# Designing a minibinder against the fimbrial chaperone YadV

A protein surface made of strands and loops, with exposed aromatic rings beside charged and polar groups, poses a double problem. A binder has to cover the greasy side chains while compensating any polar group that it shields from water. Here the surface belonged to YadV, a putative fimbrial chaperone from Citrobacter freundii, and the binder was an 86-residue miniprotein.

Target sequence: MFYRPSGLTDIASDAPKKLQWQLRNKNGQAVVHVINPTGYFVSFNSISAIVGGKKYNIKNSMIAPKSEFELSVAGLNGSPGKATIDYIAISDFGGPINGKVEI

Starting binder: SELRRKYDQIVKNPKNFKPATDDNGKTYYAFDAGAAGPILSFLISRLVKKGKISKFQAKIMASNFKGMPYDQVEKMLKAMVKAIEQ

Predicted complex (target, then binder):
């Protein structure tokens, strides 16, 4: 493990809860924009978007430290007003970290 | 540098990417490990040695590269190189 600056009090298991999620429309296709403001890589076992009671699975990804990614949501078109992101992140030793974010 | 050369060997070789179609019929270039497999493995192993990811996360990272869109491959590799250099 590299050094962690003294102002970084987060534990790696807290990093998934600090991700910032947005639902965007890109040329008629819904995309999920995710920003990782932490110093940790965040990996996922699963990510889903729930829109209008319907679940859309998002292909798994890993989000690098201090980075942002766009994830396509297959089958979801238009500009949905609200969504819930339901995820299972993976801890350093493989255990699940569940999260739910309303966007 | 060695890390920049390895980055270039992945992203600048068109044999490492294939045309693919998403579920909405949209085409993109998807990562196909091919000759890039050993190079990617080297970079991932350096992240583990540097303590930036666990060995478990390394397996997930390797799996996530399969079929990854070109622009995400670029972003992920840049982040990996930066983390190794820290």

All structures and outcomes were computed, so statements about binding describe the predicted quality of an interface, untested by experiment. At the start, the binder's Leu47, Ile53, Met61, Met76 and Ala83 gathered around the target's Phe41. Binder helix 3 reached the target's Ser43, Ile90 and Gly94, while helix 4 lay against its Phe69. Each round applied one or two swaps to the working design, the best found up to that point.

Round 1. Per the model, valine in place of Lys52 with phenylalanine in place of Ala79 probably impaired recognition of YadV. Both original residues had only grazed the target's Phe41, and Ala79 also brushed its Ala64. The variant could not be placed reliably, so crowding by the new ring was only a possible explanation. Neither swap was kept.

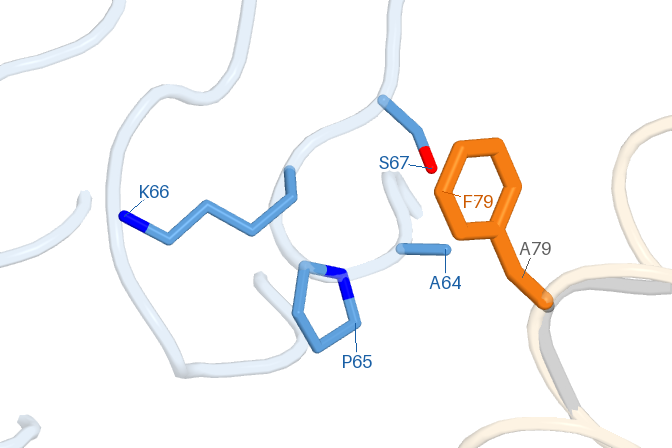
Phenylalanine in place of Ala79, overlaid on the earlier pose near target Ala64 and Pro65, with the old side chain gray, the new one orange and target residues blue. In every panel, a dashed line is a polar contact in that particular model; the text goes by what most predictions agree on, which may be fewer bonds.

Round 2. Phenylalanine in place of Leu47 with lysine in place of Phe56 merited a look because the pair weakened predicted binding. Leu47 had rested against the target's Phe41, and Phe56 against its Gly94. No dependable complex emerged, and the loss could not be assigned to either position. The starting sequence remained the working design.

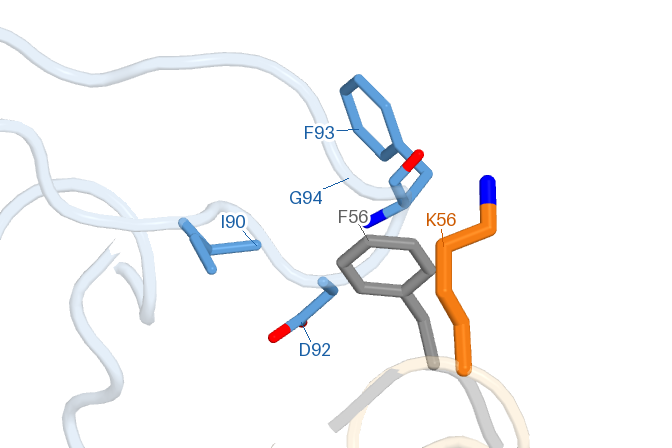
Lysine in place of Phe56, overlaid on the earlier pose near target Ile90, Asp92, Phe93 and Gly94.

Round 3. Swapping in threonine for Asn24 and methionine for Ala79 was predicted to leave a weaker binder. Asn24 had hydrogen-bonded to the backbone of the target's Gly75, but the variant's contacts were too uncertain to read. Both larger residues tried at binder position 79 had now accompanied a loss, hinting at limited room, although neither was tested alone. The pair was dropped.

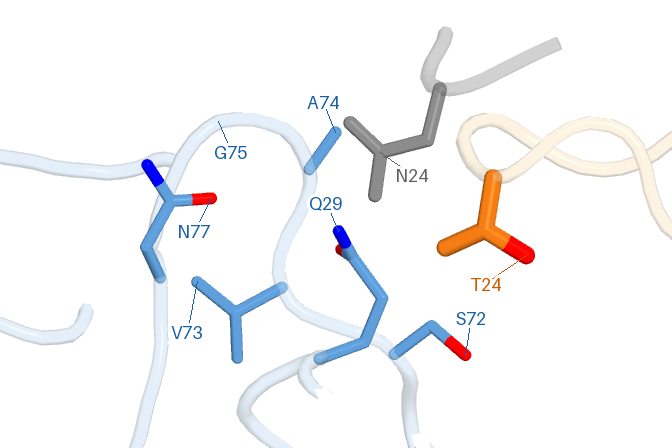
Threonine in place of Asn24, near target Gln29, Val73, Ala74 and Gly75.

Round 4. The binder bearing asparagine in place of Gln72 and glutamate in place of Ala83 was predicted to stick far better than the working design. Asn72 stayed against the target's Phe69 but lacked glutamine's hydrogen bond to the Glu70 backbone. Glu83 kept alanine's contact with target Phe41 and also reached Pro65. Elsewhere, binder Ser54 lost its hydrogen bond to target Asp92, and binder Phe56 left target Gly94. Helix 4, which carries both swaps, may have seated better, but their contributions could not be separated. Both were carried forward.

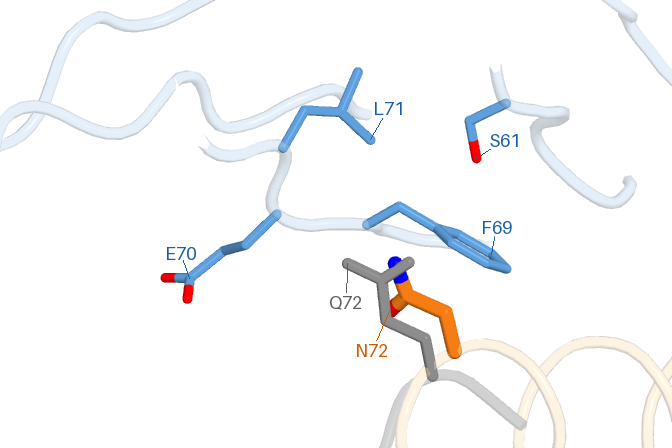
Asparagine in place of Gln72, near target Ser61, Phe69, Glu70 and Leu71.

Round 5. When the binder took on asparagine in place of Phe56 and lysine in place of Gln57, its modelled engagement was enhanced. Phe56 had by now settled against the target's Ile90, whereas Asn56 lay along target Asp92, Phe93 and Gly94, hydrogen-bonding to the backbone of Asp92 and Phe93. Lys57 preserved glutamine's hydrogen bond to the target's Phe41 backbone, touched its Ser43 and formed a salt bridge with its Asp92. Pairing that carboxylate with a positive charge was a plausible source of the gain. Both swaps entered the working design.

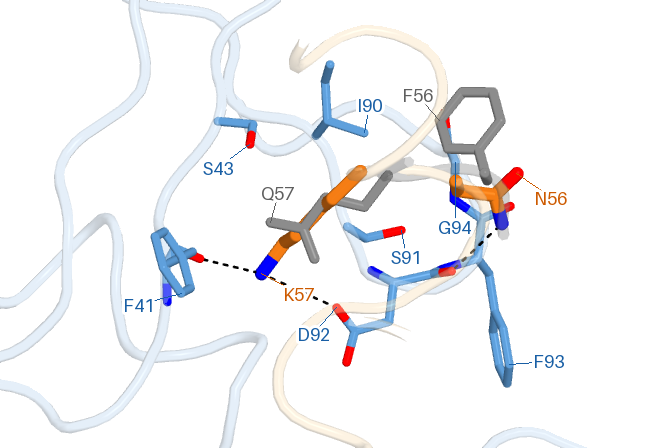
Lysine in place of Gln57 and asparagine in place of Phe56, near target Phe41, Ser43, Asp92 and Phe93.

Round 6. Per the model, leucine in place of Phe65 with aspartate in place of Lys75 probably impaired recognition severely. Lys75 had leaned on the target's Phe69 and hydrogen-bonded to its Glu68 backbone, while Phe65 had no lasting target contact. Short, negative aspartate would seem ill suited to that acidic strand, and Phe65 may have supported the binder's fold, but there was no trustworthy pose to check either idea. Both swaps were discarded.

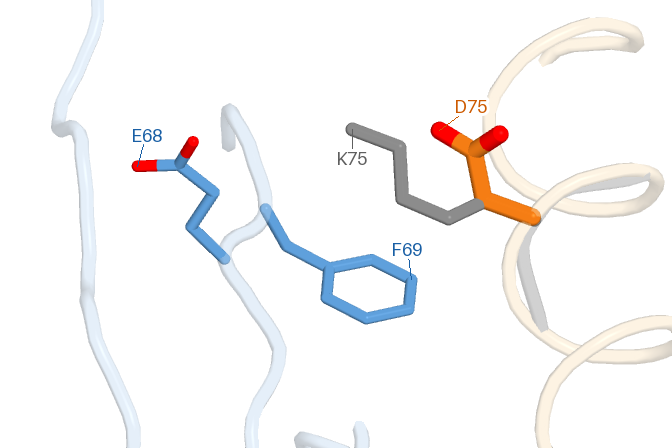
Aspartate in place of Lys75, overlaid on the earlier pose near target Glu68 and Phe69.

Round 7. Histidine in place of Ser54 was of interest because it impaired predicted binding. Like serine, it touched the target's Asp92, and it added a hydrogen bond to that residue's backbone. However, binder Asn56 lost target Gly94, and binder Asp23 and Asn24 lost hydrogen bonds to the target backbone. Accommodating the ring may have cost more than the new bond returned. Serine stayed.

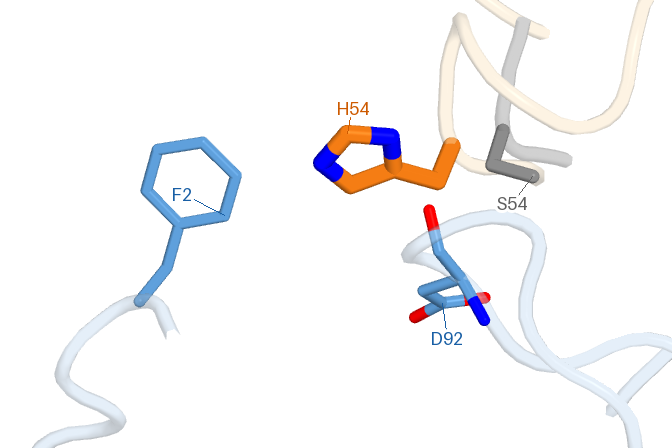
Histidine in place of Ser54, near target Phe2 and Asp92.

Round 8. Swapping in asparagine for Ile53 and lysine for Gly67 left a much weaker binder in the prediction. Ile53 had pressed against the target's Phe41, and Gly67 had just skimmed its Lys59; neither replacement held a stable contact. Removing hydrophobic cover from the ring probably hurt, although replacing a flexible loop glycine with a positive residue near a target lysine could also have contributed. The working design was unchanged.

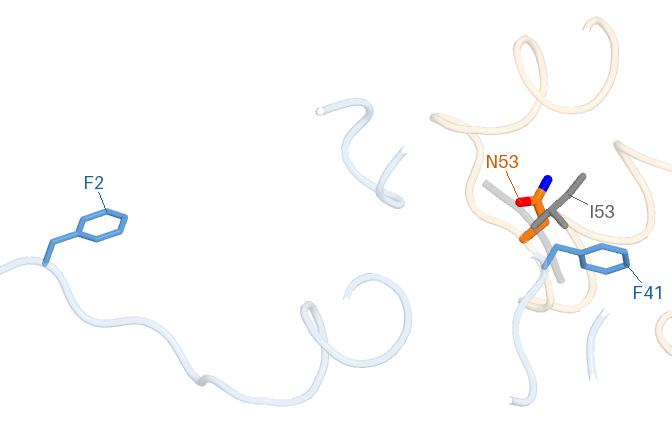
Asparagine in place of Ile53, near target Phe2 and Phe41.

Round 9. The binder bearing alanine in place of Asn56 was predicted to stick about as well as the working design. Alanine gave up the hydrogen bonds to the target's Asp92 and Phe93 and made only glancing contact there. Those bonds apparently added little, perhaps because they merely replaced bonds to water. This suggested that the gain in round 5 came from Lys57 or from removing phenylalanine. Alanine was not adopted.

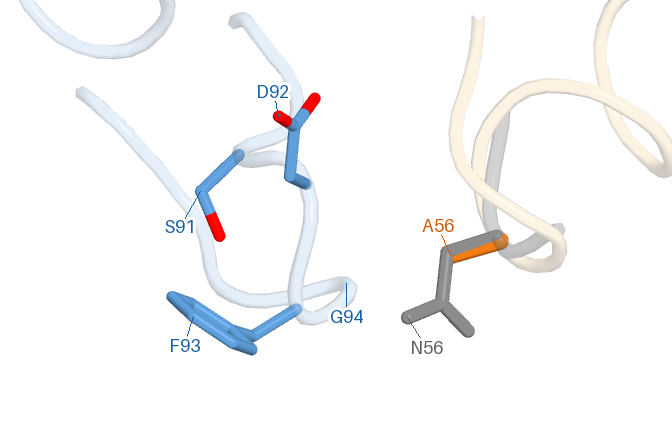
Alanine in place of Asn56, near target Ser91, Asp92, Phe93 and Gly94.

Round 10. When the binder took on arginine in place of Lys57 and lysine in place of Met61, its computed engagement was greatly impaired. Arginine retained the hydrogen bond to target Phe41 and the salt bridge to Asp92, though not the Ser43 contact. Met61 had fitted against the target's Phe41 and Met62, whereas Lys61 found no consistent partner. A charge in this hydrophobic patch was the likelier cause, though it was not isolated. Neither swap was retained.

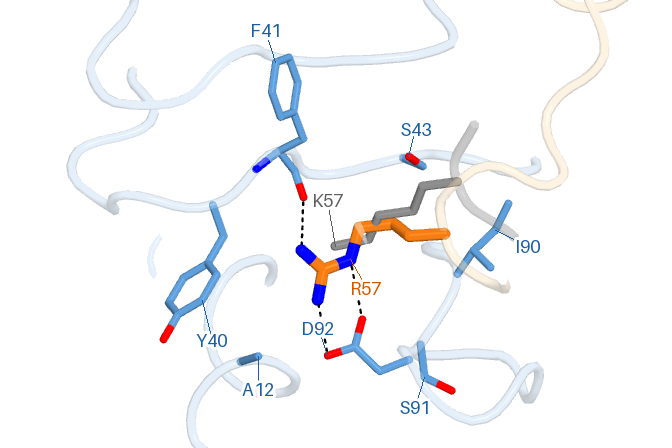
Arginine in place of Lys57, near target Phe41, Ser43 and Asp92.

Round 11. According to the model, leucine in place of Ser54 probably impaired recognition by a wide margin. Leucine still met the target's Asp92, binder Lys57 gained packing against that same residue, and binder Asn56 lost target Gly94. These modest changes did not explain so large a loss. Together with the histidine result, it suggested that this loop position needed a small residue, and serine was kept.

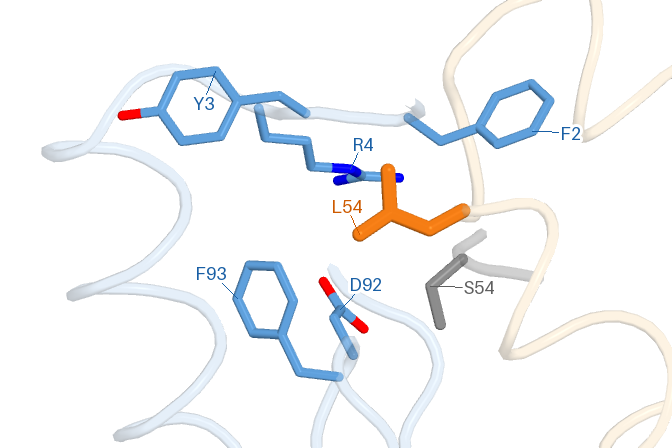
Leucine in place of Ser54, near target Phe2, Arg4, Asp92 and Phe93.

Round 12. Isoleucine in place of Leu47 deserved a look because it reduced predicted binding. Leucine's contact with the target's Phe41 disappeared, and several contacts elsewhere rearranged. The two side chains are isomers, but isoleucine branches closer to the backbone, so shape seemed to matter here beyond hydrophobicity alone. Leucine remained.

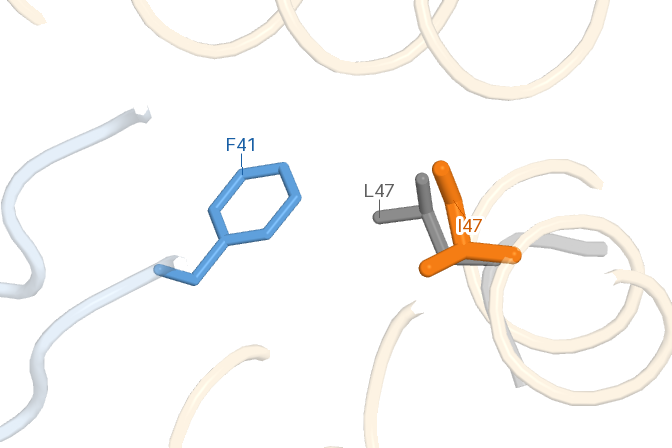
Isoleucine in place of Leu47, near target Phe41.

Round 13. Swapping in tryptophan for Leu47 was predicted to give a far weaker binder, and the swap was rejected. Leucine had nestled against the target's Phe41, but with tryptophan the model found no convincing arrangement of the complex. The indole was perhaps too bulky. Phenylalanine, in a paired swap, and isoleucine had also fared worse, consistent with a space fitted to leucine.

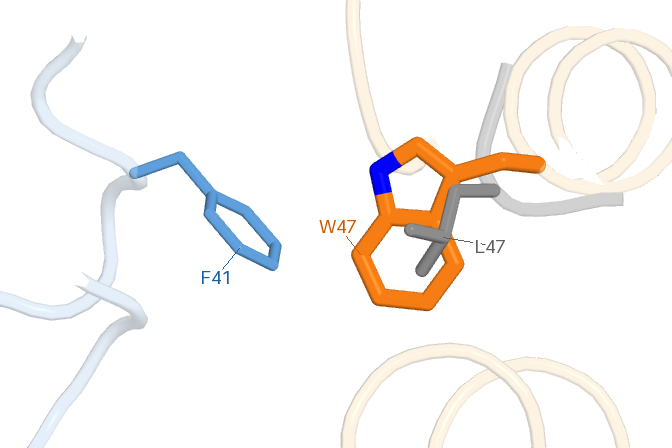
Tryptophan in place of Leu47, near target Phe41.

Round 14. The binder bearing lysine in place of Asn64 and tyrosine in place of Phe65 was expected to stick far worse than the working design. Asn64 had lain against the target's Ser61, while Phe65 lacked a regular target partner. The variant's placement was uncertain, leaving the cause open. Both rounds that altered Phe65 brought large losses, compatible with a structural role but not proof of one. The pair was set aside.

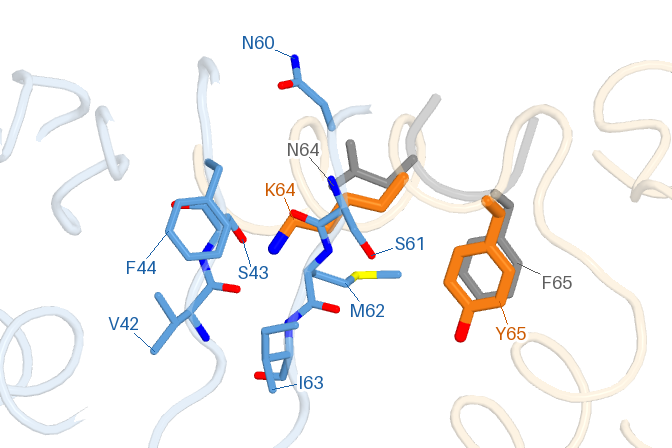
Lysine in place of Asn64 and tyrosine in place of Phe65, overlaid on the earlier pose near target Asn60, Ser61 and Met62.

Round 15. When the binder took on valine in place of Asn56, its predicted engagement was enhanced. Valine lay against the target's Asp92 and Phe93 without asparagine's hydrogen bonds. Farther away, binder Asn24 exchanged a bond to the target's Asn27 backbone for bonds to its Val73 and Gly75. A compact hydrophobic group plausibly covered the Phe93 loop better than alanine, and shed water more cheaply than asparagine. Valine joined the working design.

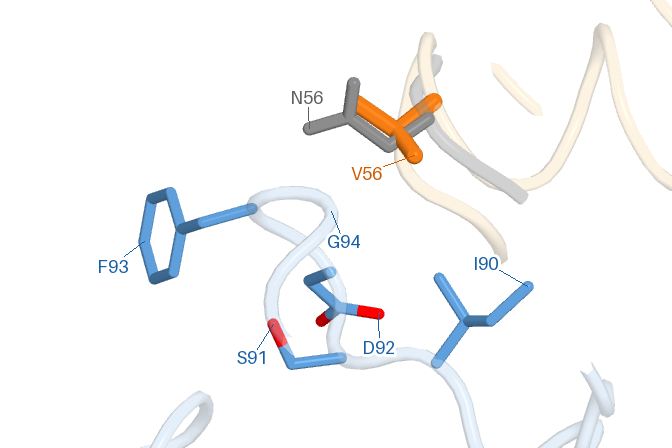
Valine in place of Asn56, near target Ile90, Asp92, Phe93 and Gly94.

Round 16. Per the model, leucine in place of Ile53 with asparagine in place of Glu83 probably left recognition intact. Leucine maintained the contact with the target's Phe41, whereas Asn83 lost that ring and scarcely reached its Pro65. Unless the swaps offset each other, position 53 accepted another aliphatic residue and glutamate's contacts were dispensable. Neither was carried forward.

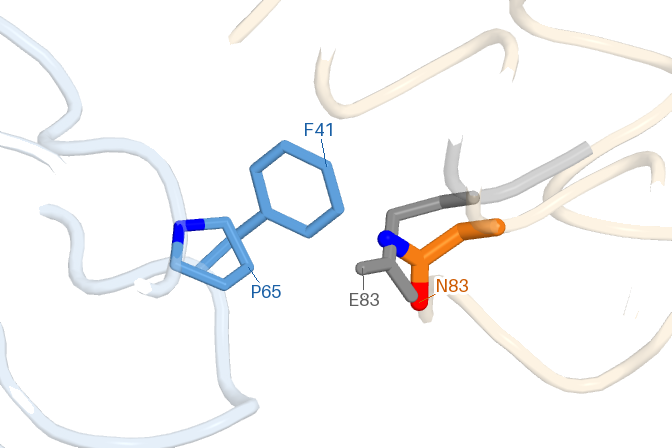
Asparagine in place of Glu83, near target Phe41 and Pro65.

Round 17. Aspartate in place of Ser54 with serine in place of Ile60 was notable because it sharply lowered predicted binding. Asp54 touched the target's Asp92 but lost serine's hydrogen bond to its backbone. Ile60 had spanned the target's Ser43, Met62 and Ile90, while Ser60 hardly reached the surface. Neighbouring negative charges and lost hydrophobic packing could each have contributed. Both swaps were dropped.

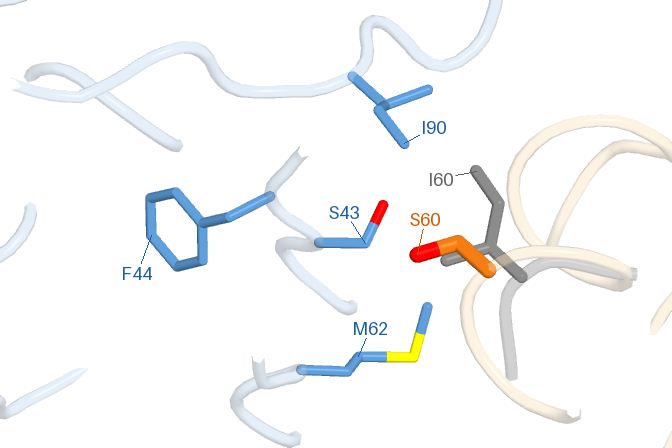
Serine in place of Ile60, near target Ser43, Phe44, Met62 and Ile90.

The best design overall was that of round 15, carrying valine in place of Phe56, lysine in place of Gln57, asparagine in place of Gln72 and glutamate in place of Ala83. Its interface was modelled with confidence, and its predicted binding was far better than at the start.

Final binder: SELRRKYDQIVKNPKNFKPATDDNGKTYYAFDAGAAGPILSFLISRLVKKGKISKVKAKIMASNFKGMPYDNVEKMLKAMVKEIEQ

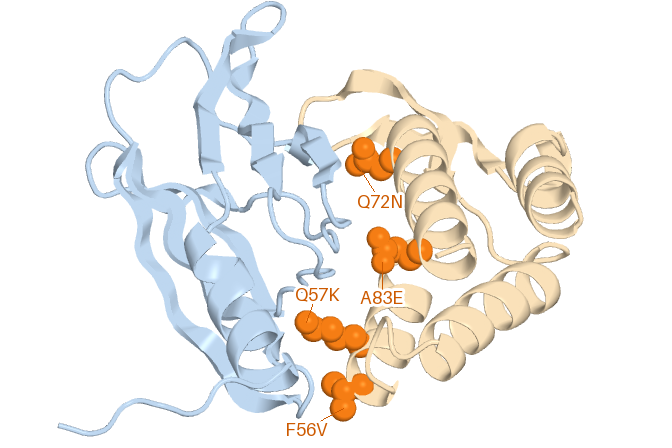
The whole final complex, with the target pale blue, the binder pale orange and side chains that differ from the start as orange spheres.

Taken together, the predictions favored a close-fitting hydrophobic collar around the target's Phe41, formed by the binder's Leu47, isoleucine or leucine at 53, and methionines at 61, 76 and 80. Beside it, binder Ile60 covered target Met62 and Ile90. At the target's Asp92 and Phe93 loop, they favored a small serine at binder position 54, a compact nonpolar valine at 56 and a salt-bridging lysine at 57. On helix 4, they favored Asn72 and Lys75 against target Phe69, with Glu83 near target Pro65, although none of these was tested alone and asparagine appeared tolerable at 83. They disfavored reshaping Leu47 or enlarging Ser54. On the weaker evidence of paired swaps, they also disfavored polar residues at binder positions 53, 60 and 61, an acid at 75, bulk at 79 and replacement of Phe65.